The target is an endonuclease/exonuclease/phosphatase domain-containing protein from Gammaproteobacteria.

Target sequence: MIKSRYSKVESLKIMGLASKQVLGPDINILLWNVFKCGKNGWRDDFLKLMENKDLILLQEAILNSPLDPHFNKSLKHQWIMARSFRNVKTNIETGVKTGSTVTANKHYFAASKHSEPISNTKKMLLATVYPLDTSAQSLLVLNCHIINFVSFKKFRAHLKQVFQTLEHHTGPILLAGDFNTWNGKRLKYFTEQALSFSLQEVEMKRQPRLSHLFQHLDHVYCRGLEIVDALVHTDIHSSDHYPISLSLRTLSPAK

Starting minibinder: EDPLDGLSSAKRAAAIMLLYGVTAYADELRDANGGDNDDPGSPDVQFVRSLFQFVVEFARSDDPYDTYLAELDRRIAEHRRARQ

In silico complex, binder last:
């Protein structure tokens, strides 16, 4: 029954207000697949984790839920959501959601060309562009949730959409999300594509892949930013995915 | 209908692991056939669909993951042996 999808024009939702004018020199980032906010303790964990974050990139994020009041009335972050589908029974909408202390100058989203085989749903990418403290440049941020239960060819087709979005941006890039790189072929292809765009991996201390596979699906790549720190929060269990906190810095100090 | 919607975290994680197995075997079949085969009448396409449906049955059941994993592995092994 749940086959309704949003049109490309209707998928985007903007909520809340930014509190700052530019990003940097320090940029603190939260990356988290929140598992539709369905596990106990999610709200308290999220509120603690988002403290002092400039950018927040969520996958499997929801809207129109009792768990949702913080976005519509935010005075700290502008929230932009690219919605993939709405549950007809519950009215809950699901997609990717990006929060920023700075207003995005530009935004773009795309659904995957192909659908997941059981749910008949698509996965989303969301691109937003922010002014930096180095007044000549803007940061392109991609928040990605990549198609999962499809052939390798269809997986590559979705990643091609992602990297085409990067093609024309000449400034710094943050590429992050849940890339569903659960096997060697997917990981190799994704890594090669990211490196071909001169992106640098933000390396993280991870638990062993065999016993903690979901931790290894989330990746961060950047270009034109200094990598200061990255932490995988293995003490947080309110999602199947551990949250990741990052500290990046603009390469040209503020005036 | 999304059969993964509303599952407990543990049940959803288990269903995802089964789906990885199905997806990996579907890729194996595509490689063996020299590319994509979207013919709905194809025995390989029909078999892969039956494996996705098998995971839906797991999601709706109270049965343990290990039981379904063993049966998934058995079905794949049988199908692989039956193919030339």

Every structure and binding outcome here was predicted by computer, not measured.

The first mutant was A26M, in the binder's first helix, where alanine had no steady contact with the target. Carrying it, the binder was predicted to bind better than the starting design, and it became the reference. M26 packed against target V150 and S151, so the longer, nonpolar side chain probably reached surface that alanine could not. Binder D36 and D38 also gained contacts among target S151, K153 and K154, while binder D2 lost its salt bridge to target K36 and binder T23 left V150.

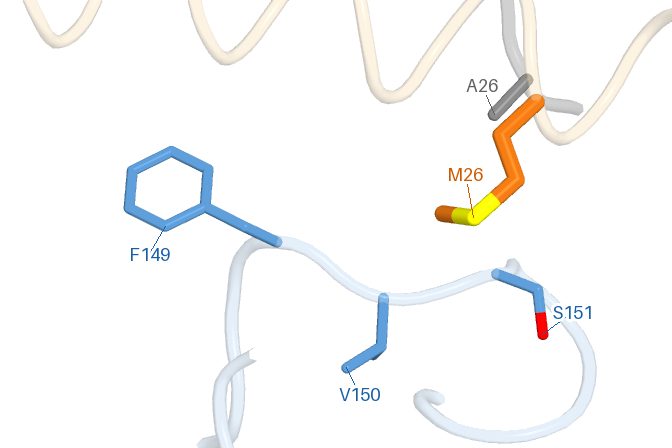
A26M beside target F149, V150 and S151, with the old side chain gray, the new one orange and target residues blue. Dashes in these pictures mark polar contacts in a single prediction; only those that persist from model to model count as bonds in the text.

D2F changed a residue in the binder's N-terminal loop that lay against target S119 and formed a salt bridge with target K3. Predicted binding fell far below the reference. No reliable pose emerged, so the new contacts were unknown. Losing the charge pair may have unsettled the loop in this background.

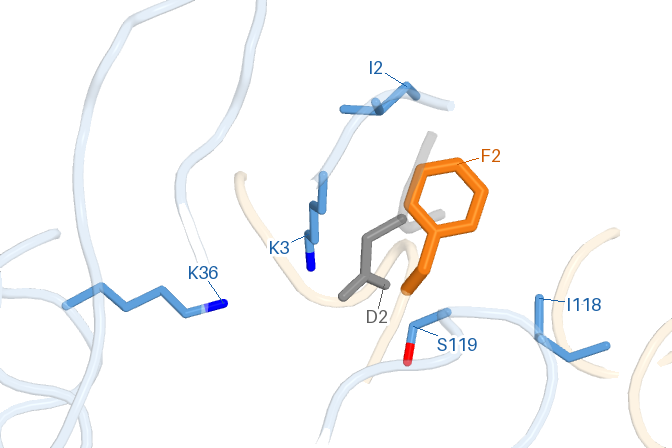
D2F with target I2, K3, K36, I118 and S119.

Next came D27Y, R30L and D31Y, along the first helix. Binder D27 had packed against target S151 and F152, hydrogen-bonded to the F152 backbone and paired with K185. Binder R30 and D31 only grazed target S151 and K185, respectively. With these substitutions, the modelled complex weakened drastically and had no dependable arrangement. Replacing the well-connected D27 with a bulky ring was a plausible cause, though it was not tested alone.

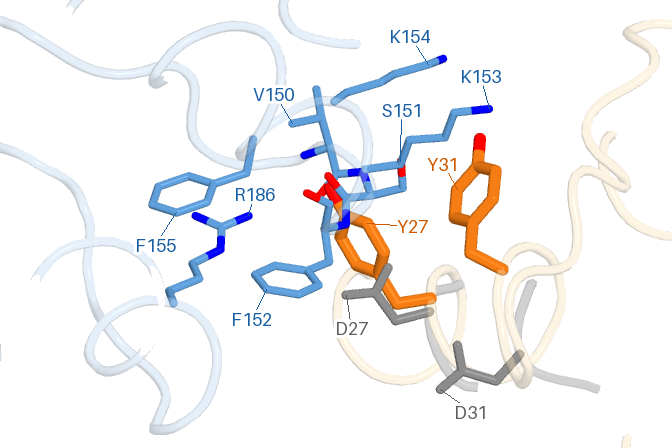
D27Y and D31Y, overlaid on the reference pose, near target S151, F152 and K153.

E1Q, D2E and D36V altered the binder's loops. E1 had rested on target I2, D2 on target K3 and S119, and D36 on target K153, with a hydrogen bond to S151. This mutant was expected to bind far worse than the reference and could not be placed with confidence. Valine cannot make that side-chain hydrogen bond, but the N-terminal changes could equally have been responsible.

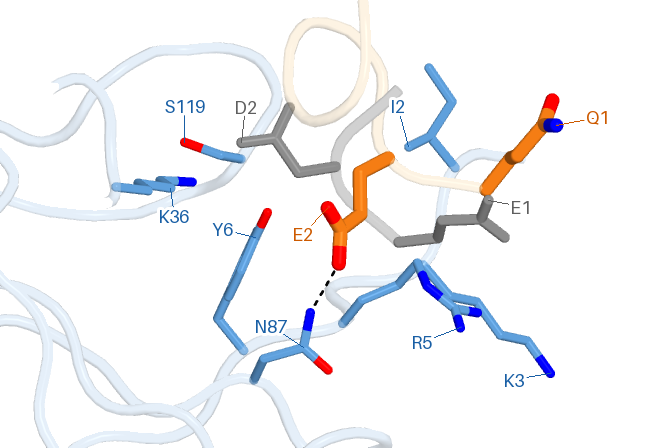
E1Q and D2E near target I2, K3, K36 and S119.

Another mutant combined D2F, Y20M and D63E. Binder D2 had paired with target K3, Y20 in the first helix had nestled against target F149, W182 and L213, and loop residue D63 had no lasting contact. Computed binding went sharply downward, with no trustworthy pose. D2F had done as much alone, so this said little about the other substitutions.

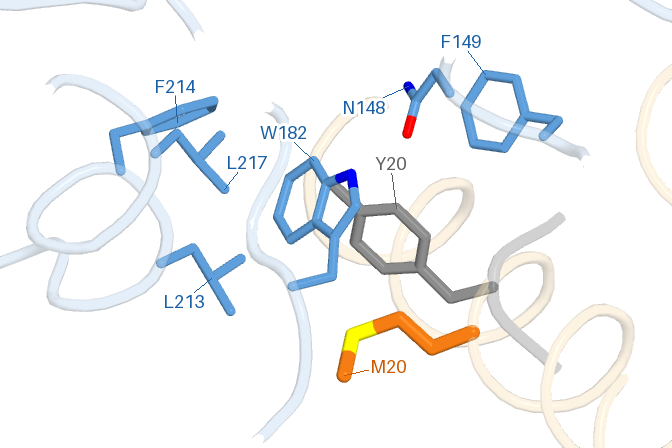
Y20M among target F149, W182, L213 and F214.

D5E, Y20G and D27G followed. Binder D5, in the N-terminal loop, had formed salt bridges with target K3 and K36, while Y20 had covered the F149/W182 patch and D27 had held the F152 backbone. Together they greatly weakened the predicted complex, leaving its geometry uncertain. The glycines removed interface side chains and probably destabilized the helix too, though the blame could not be divided.

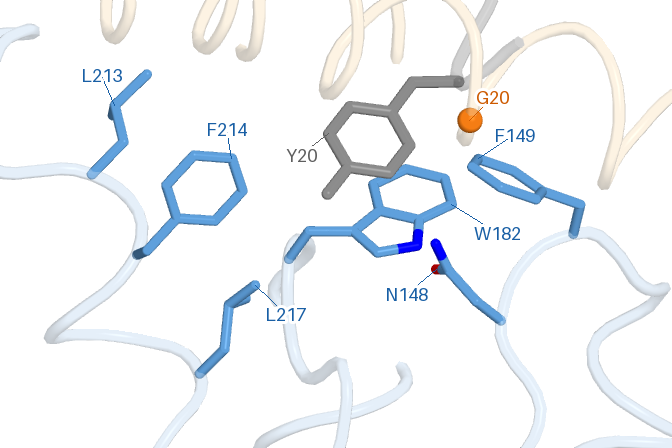
Y20G among target F149, W182, L213 and F214.

A13E replaced a small residue in the first helix that packed against target F214. With it, the binder was essentially unchanged in predicted binding, and the reference stayed. E13 only brushed target S211 and L213, and binder R12 lost its salt bridge to target E60. The position seemed able to accommodate glutamate without profiting from it.

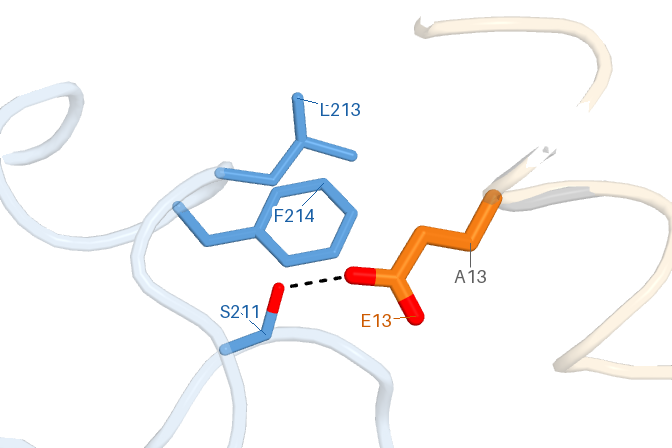
A13E beside target S211, L213 and F214.

D5T, R12P and F52Y came together. Binder D5 had paired with target K3 and K36, and R12, in the first helix, had lain against target F35 while bridging to E60 and D240. F52, in the second helix, had packed against target P117 and I118. Predicted binding dropped steeply, and no convincing pose was found. Proline was a natural suspect, since it removes the positive charge and disrupts helices, but it was not isolated.

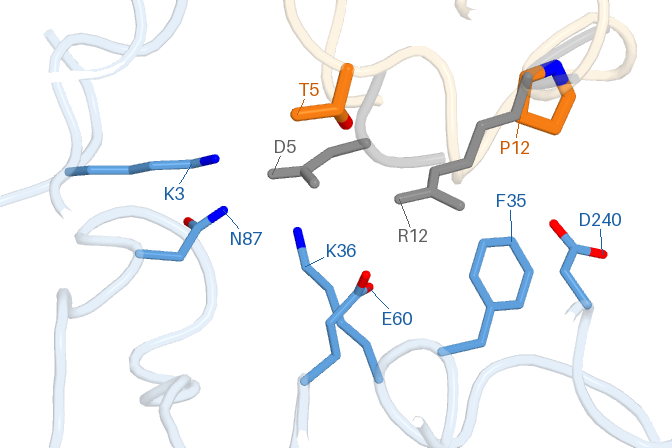
R12P and D5T, overlaid on the reference pose, near target K3, F35, K36, E60 and D240.

P3A, D5L and D36Y again changed the binder's loops. P3 had touched target I118, D5 target K3 and K36, and D36 target S151 and K153. These substitutions left the modelled complex much weaker, without a settled binding mode. Removing acids from beside target lysines may have hurt, as may losing proline's rigidity.

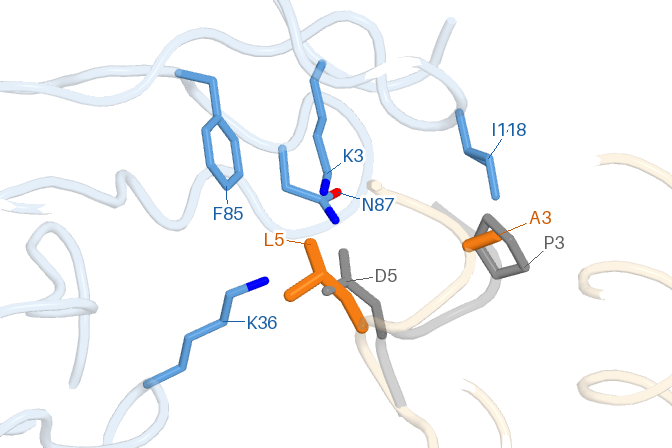
D5L and P3A, overlaid on the reference pose, near target K3, K36, F85 and I118.

E1D shortened the binder's first side chain, which had rested on target I2. Carrying it, the binder was predicted to bind far worse than the reference. D1 lay against target M1 instead, and binder D2 stopped packing against target K3. These small shifts did not explain so large a drop.

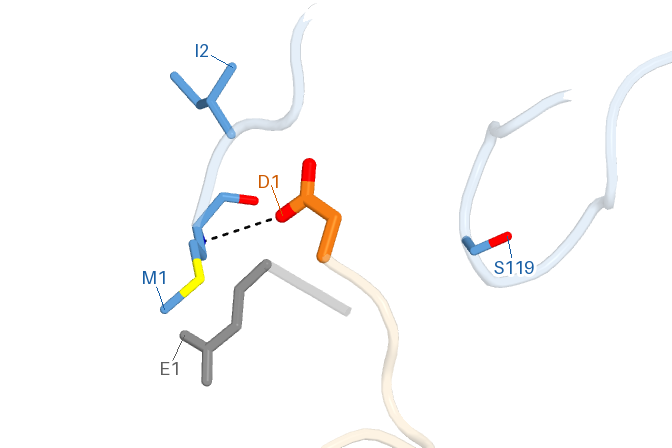
E1D with target M1, I2 and S119.

E1D and D2F were then combined with R30E. In the reference, binder E1 touched target I2, D2 touched target K3 and S119, and R30 barely reached target S151. Predicted binding went up, and this mutant became the reference.

The N-terminus sat differently. D1 made backbone hydrogen bonds with target S119 and T121, despite lying near the like-charged E60, and F2 packed against target I118 and F149. E30 lightly touched target S151, F152, K153 and R156, a positive neighborhood that should suit an acid better than arginine. Binder D36 gained a salt bridge to target K154, while the binder's D5, R12 and Y20 lost their links to target K3, E60 and L213, respectively. E1D and D2F had each been very harmful alone, so their effects evidently depended on context. They may have repositioned the loop together, or relied on R30E, which was never tested separately.

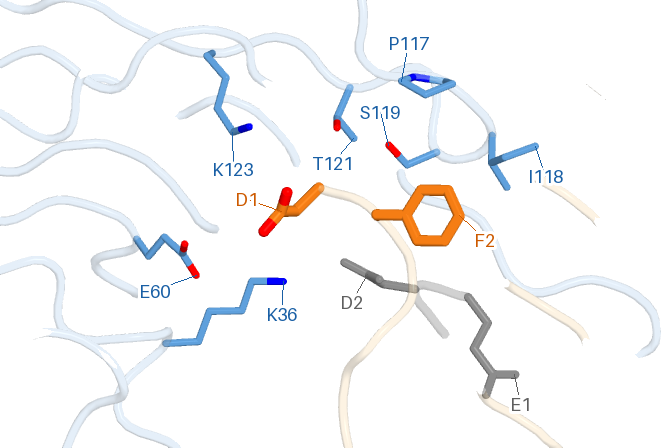
E1D and D2F, with the old binder overlaid on the new pose, near target E60, I118, S119 and T121.

S8T, S9D and N37L were added to that design. Binder S9, early in the first helix, had hydrogen-bonded to target K39, whereas loop residues S8 and N37 had no steady contacts. With these changes the computed complex strengthened, giving a new reference. D9 formed a salt bridge with K39, although close to the target's acidic D240. T8 still made no steady contact, and L37 grazed target K154. Binder G35 gained a backbone hydrogen bond to target K153, while binder D36 lost its bonds to S151 and K154. The new charge pair or the loop adjustment could have helped.

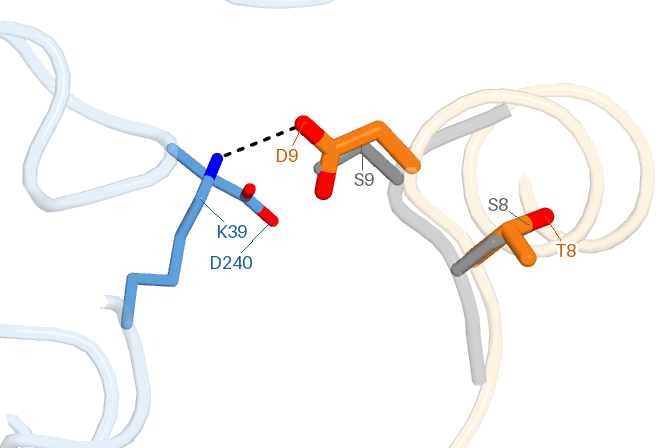
S9D and S8T near target K39 and D240.

D9Q then changed the binder aspartate that paired with target K39 and sat near D240. The binder's predicted binding was about the same, and the reference was kept. Q9 hydrogen-bonded to K39, perhaps trading the salt bridge for relief from repulsion by D240. A negative charge here therefore seemed unnecessary, which argued against crediting the previous gain to that salt bridge.

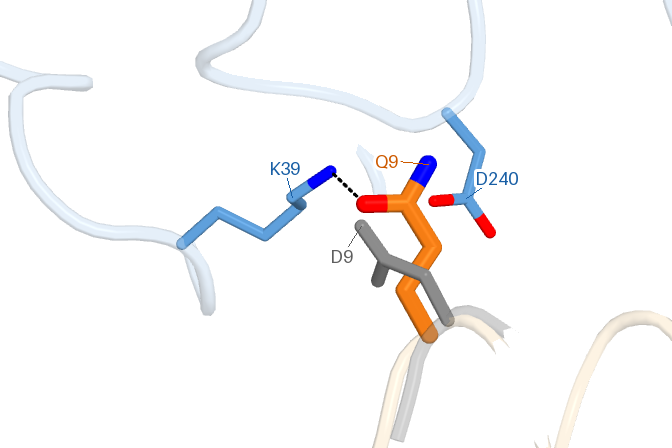
D9Q with target K39 and D240.

L19V, E30V and R49E were tried together. Binder L19, in the first helix, had packed against target F149. E30 had by now hydrogen-bonded to target S151 and the K153 backbone, and R49, in the second helix, had skimmed target I118. Predicted binding moved downward. V19 and E49 kept similar contacts, but V30 merely brushed S151. Binder G35 lost its bond to target K153 and binder F52 left F149, although binder D36 gained contacts with S151, K153 and K154. Losing E30's hydrogen bonds was a likely contributor, with smaller valine at 19 another possibility.

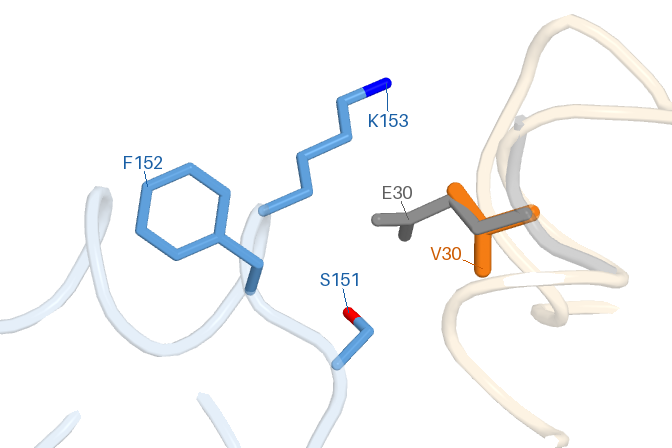
E30V beside target S151, F152 and K153.

F2L, R12V and E30S each shrank a binder side chain. F2 had packed against target P117, I118 and F149, R12 had lain on target F35 and paired with D240, and E30 had bonded to target S151 and K153. With these substitutions, the predicted complex was far weaker than the reference. L2 retained only I118, V12 scarcely reached F35, and S30 scarcely reached S151. Binder D1 also lost its backbone bond to target T121, and a new salt bridge from binder D36 to K153 apparently did not compensate. The losses probably added up.

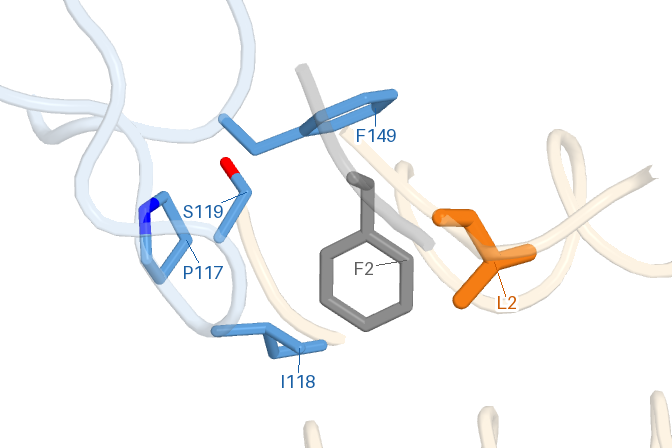
F2L with target P117, I118, S119 and F149.

The best design overall carried E1D, D2F, S8T, S9D, A26M, R30E and N37L. It had a confidently modelled interface and was predicted to bind far better than the starting design.

Final sequence: DFPLDGLTDAKRAAAIMLLYGVTAYMDELEDANGGDLDDPGSPDVQFVRSLFQFVVEFARSDDPYDTYLAELDRRIAEHRRARQ

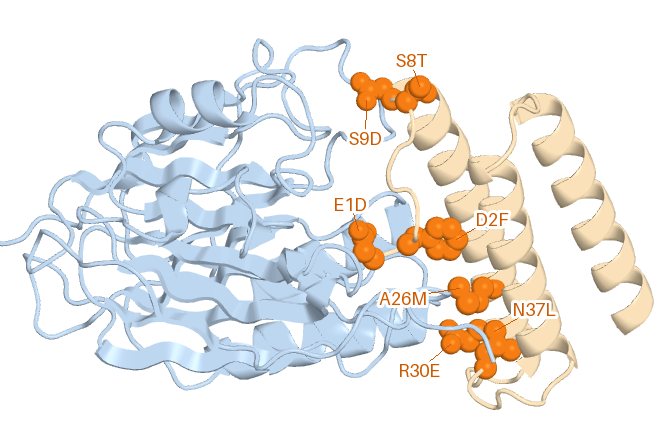
The final complex, with the target pale blue, the binder pale orange and side chains that differ from the start as orange spheres.

The predictions favored broad nonpolar coverage of the target's loops. Binder F2, P3 and F52 covered the P117/I118 area, with both phenylalanines reaching F149, while I16, M17, L19, Y20 and T23 spread across target F149, W182, L213 and F214. Methionine at 26, against target V150 and S151, was the only substitution shown to help on its own.

Around that core, they favored acids at binder 27, 30 and 38, facing the target's S151 to K154 stretch, arginine at 12 toward target D240, and a polar partner at 9 for target K39, either aspartate or glutamine. Most of these preferences rested on contacts and combined substitutions. The models disfavored mutants that put glycine or proline into the first helix, shortened the main contact side chains or removed the acid at 27. They also disfavored introducing D1 or F2 alone, as these paid off only together and alongside E30.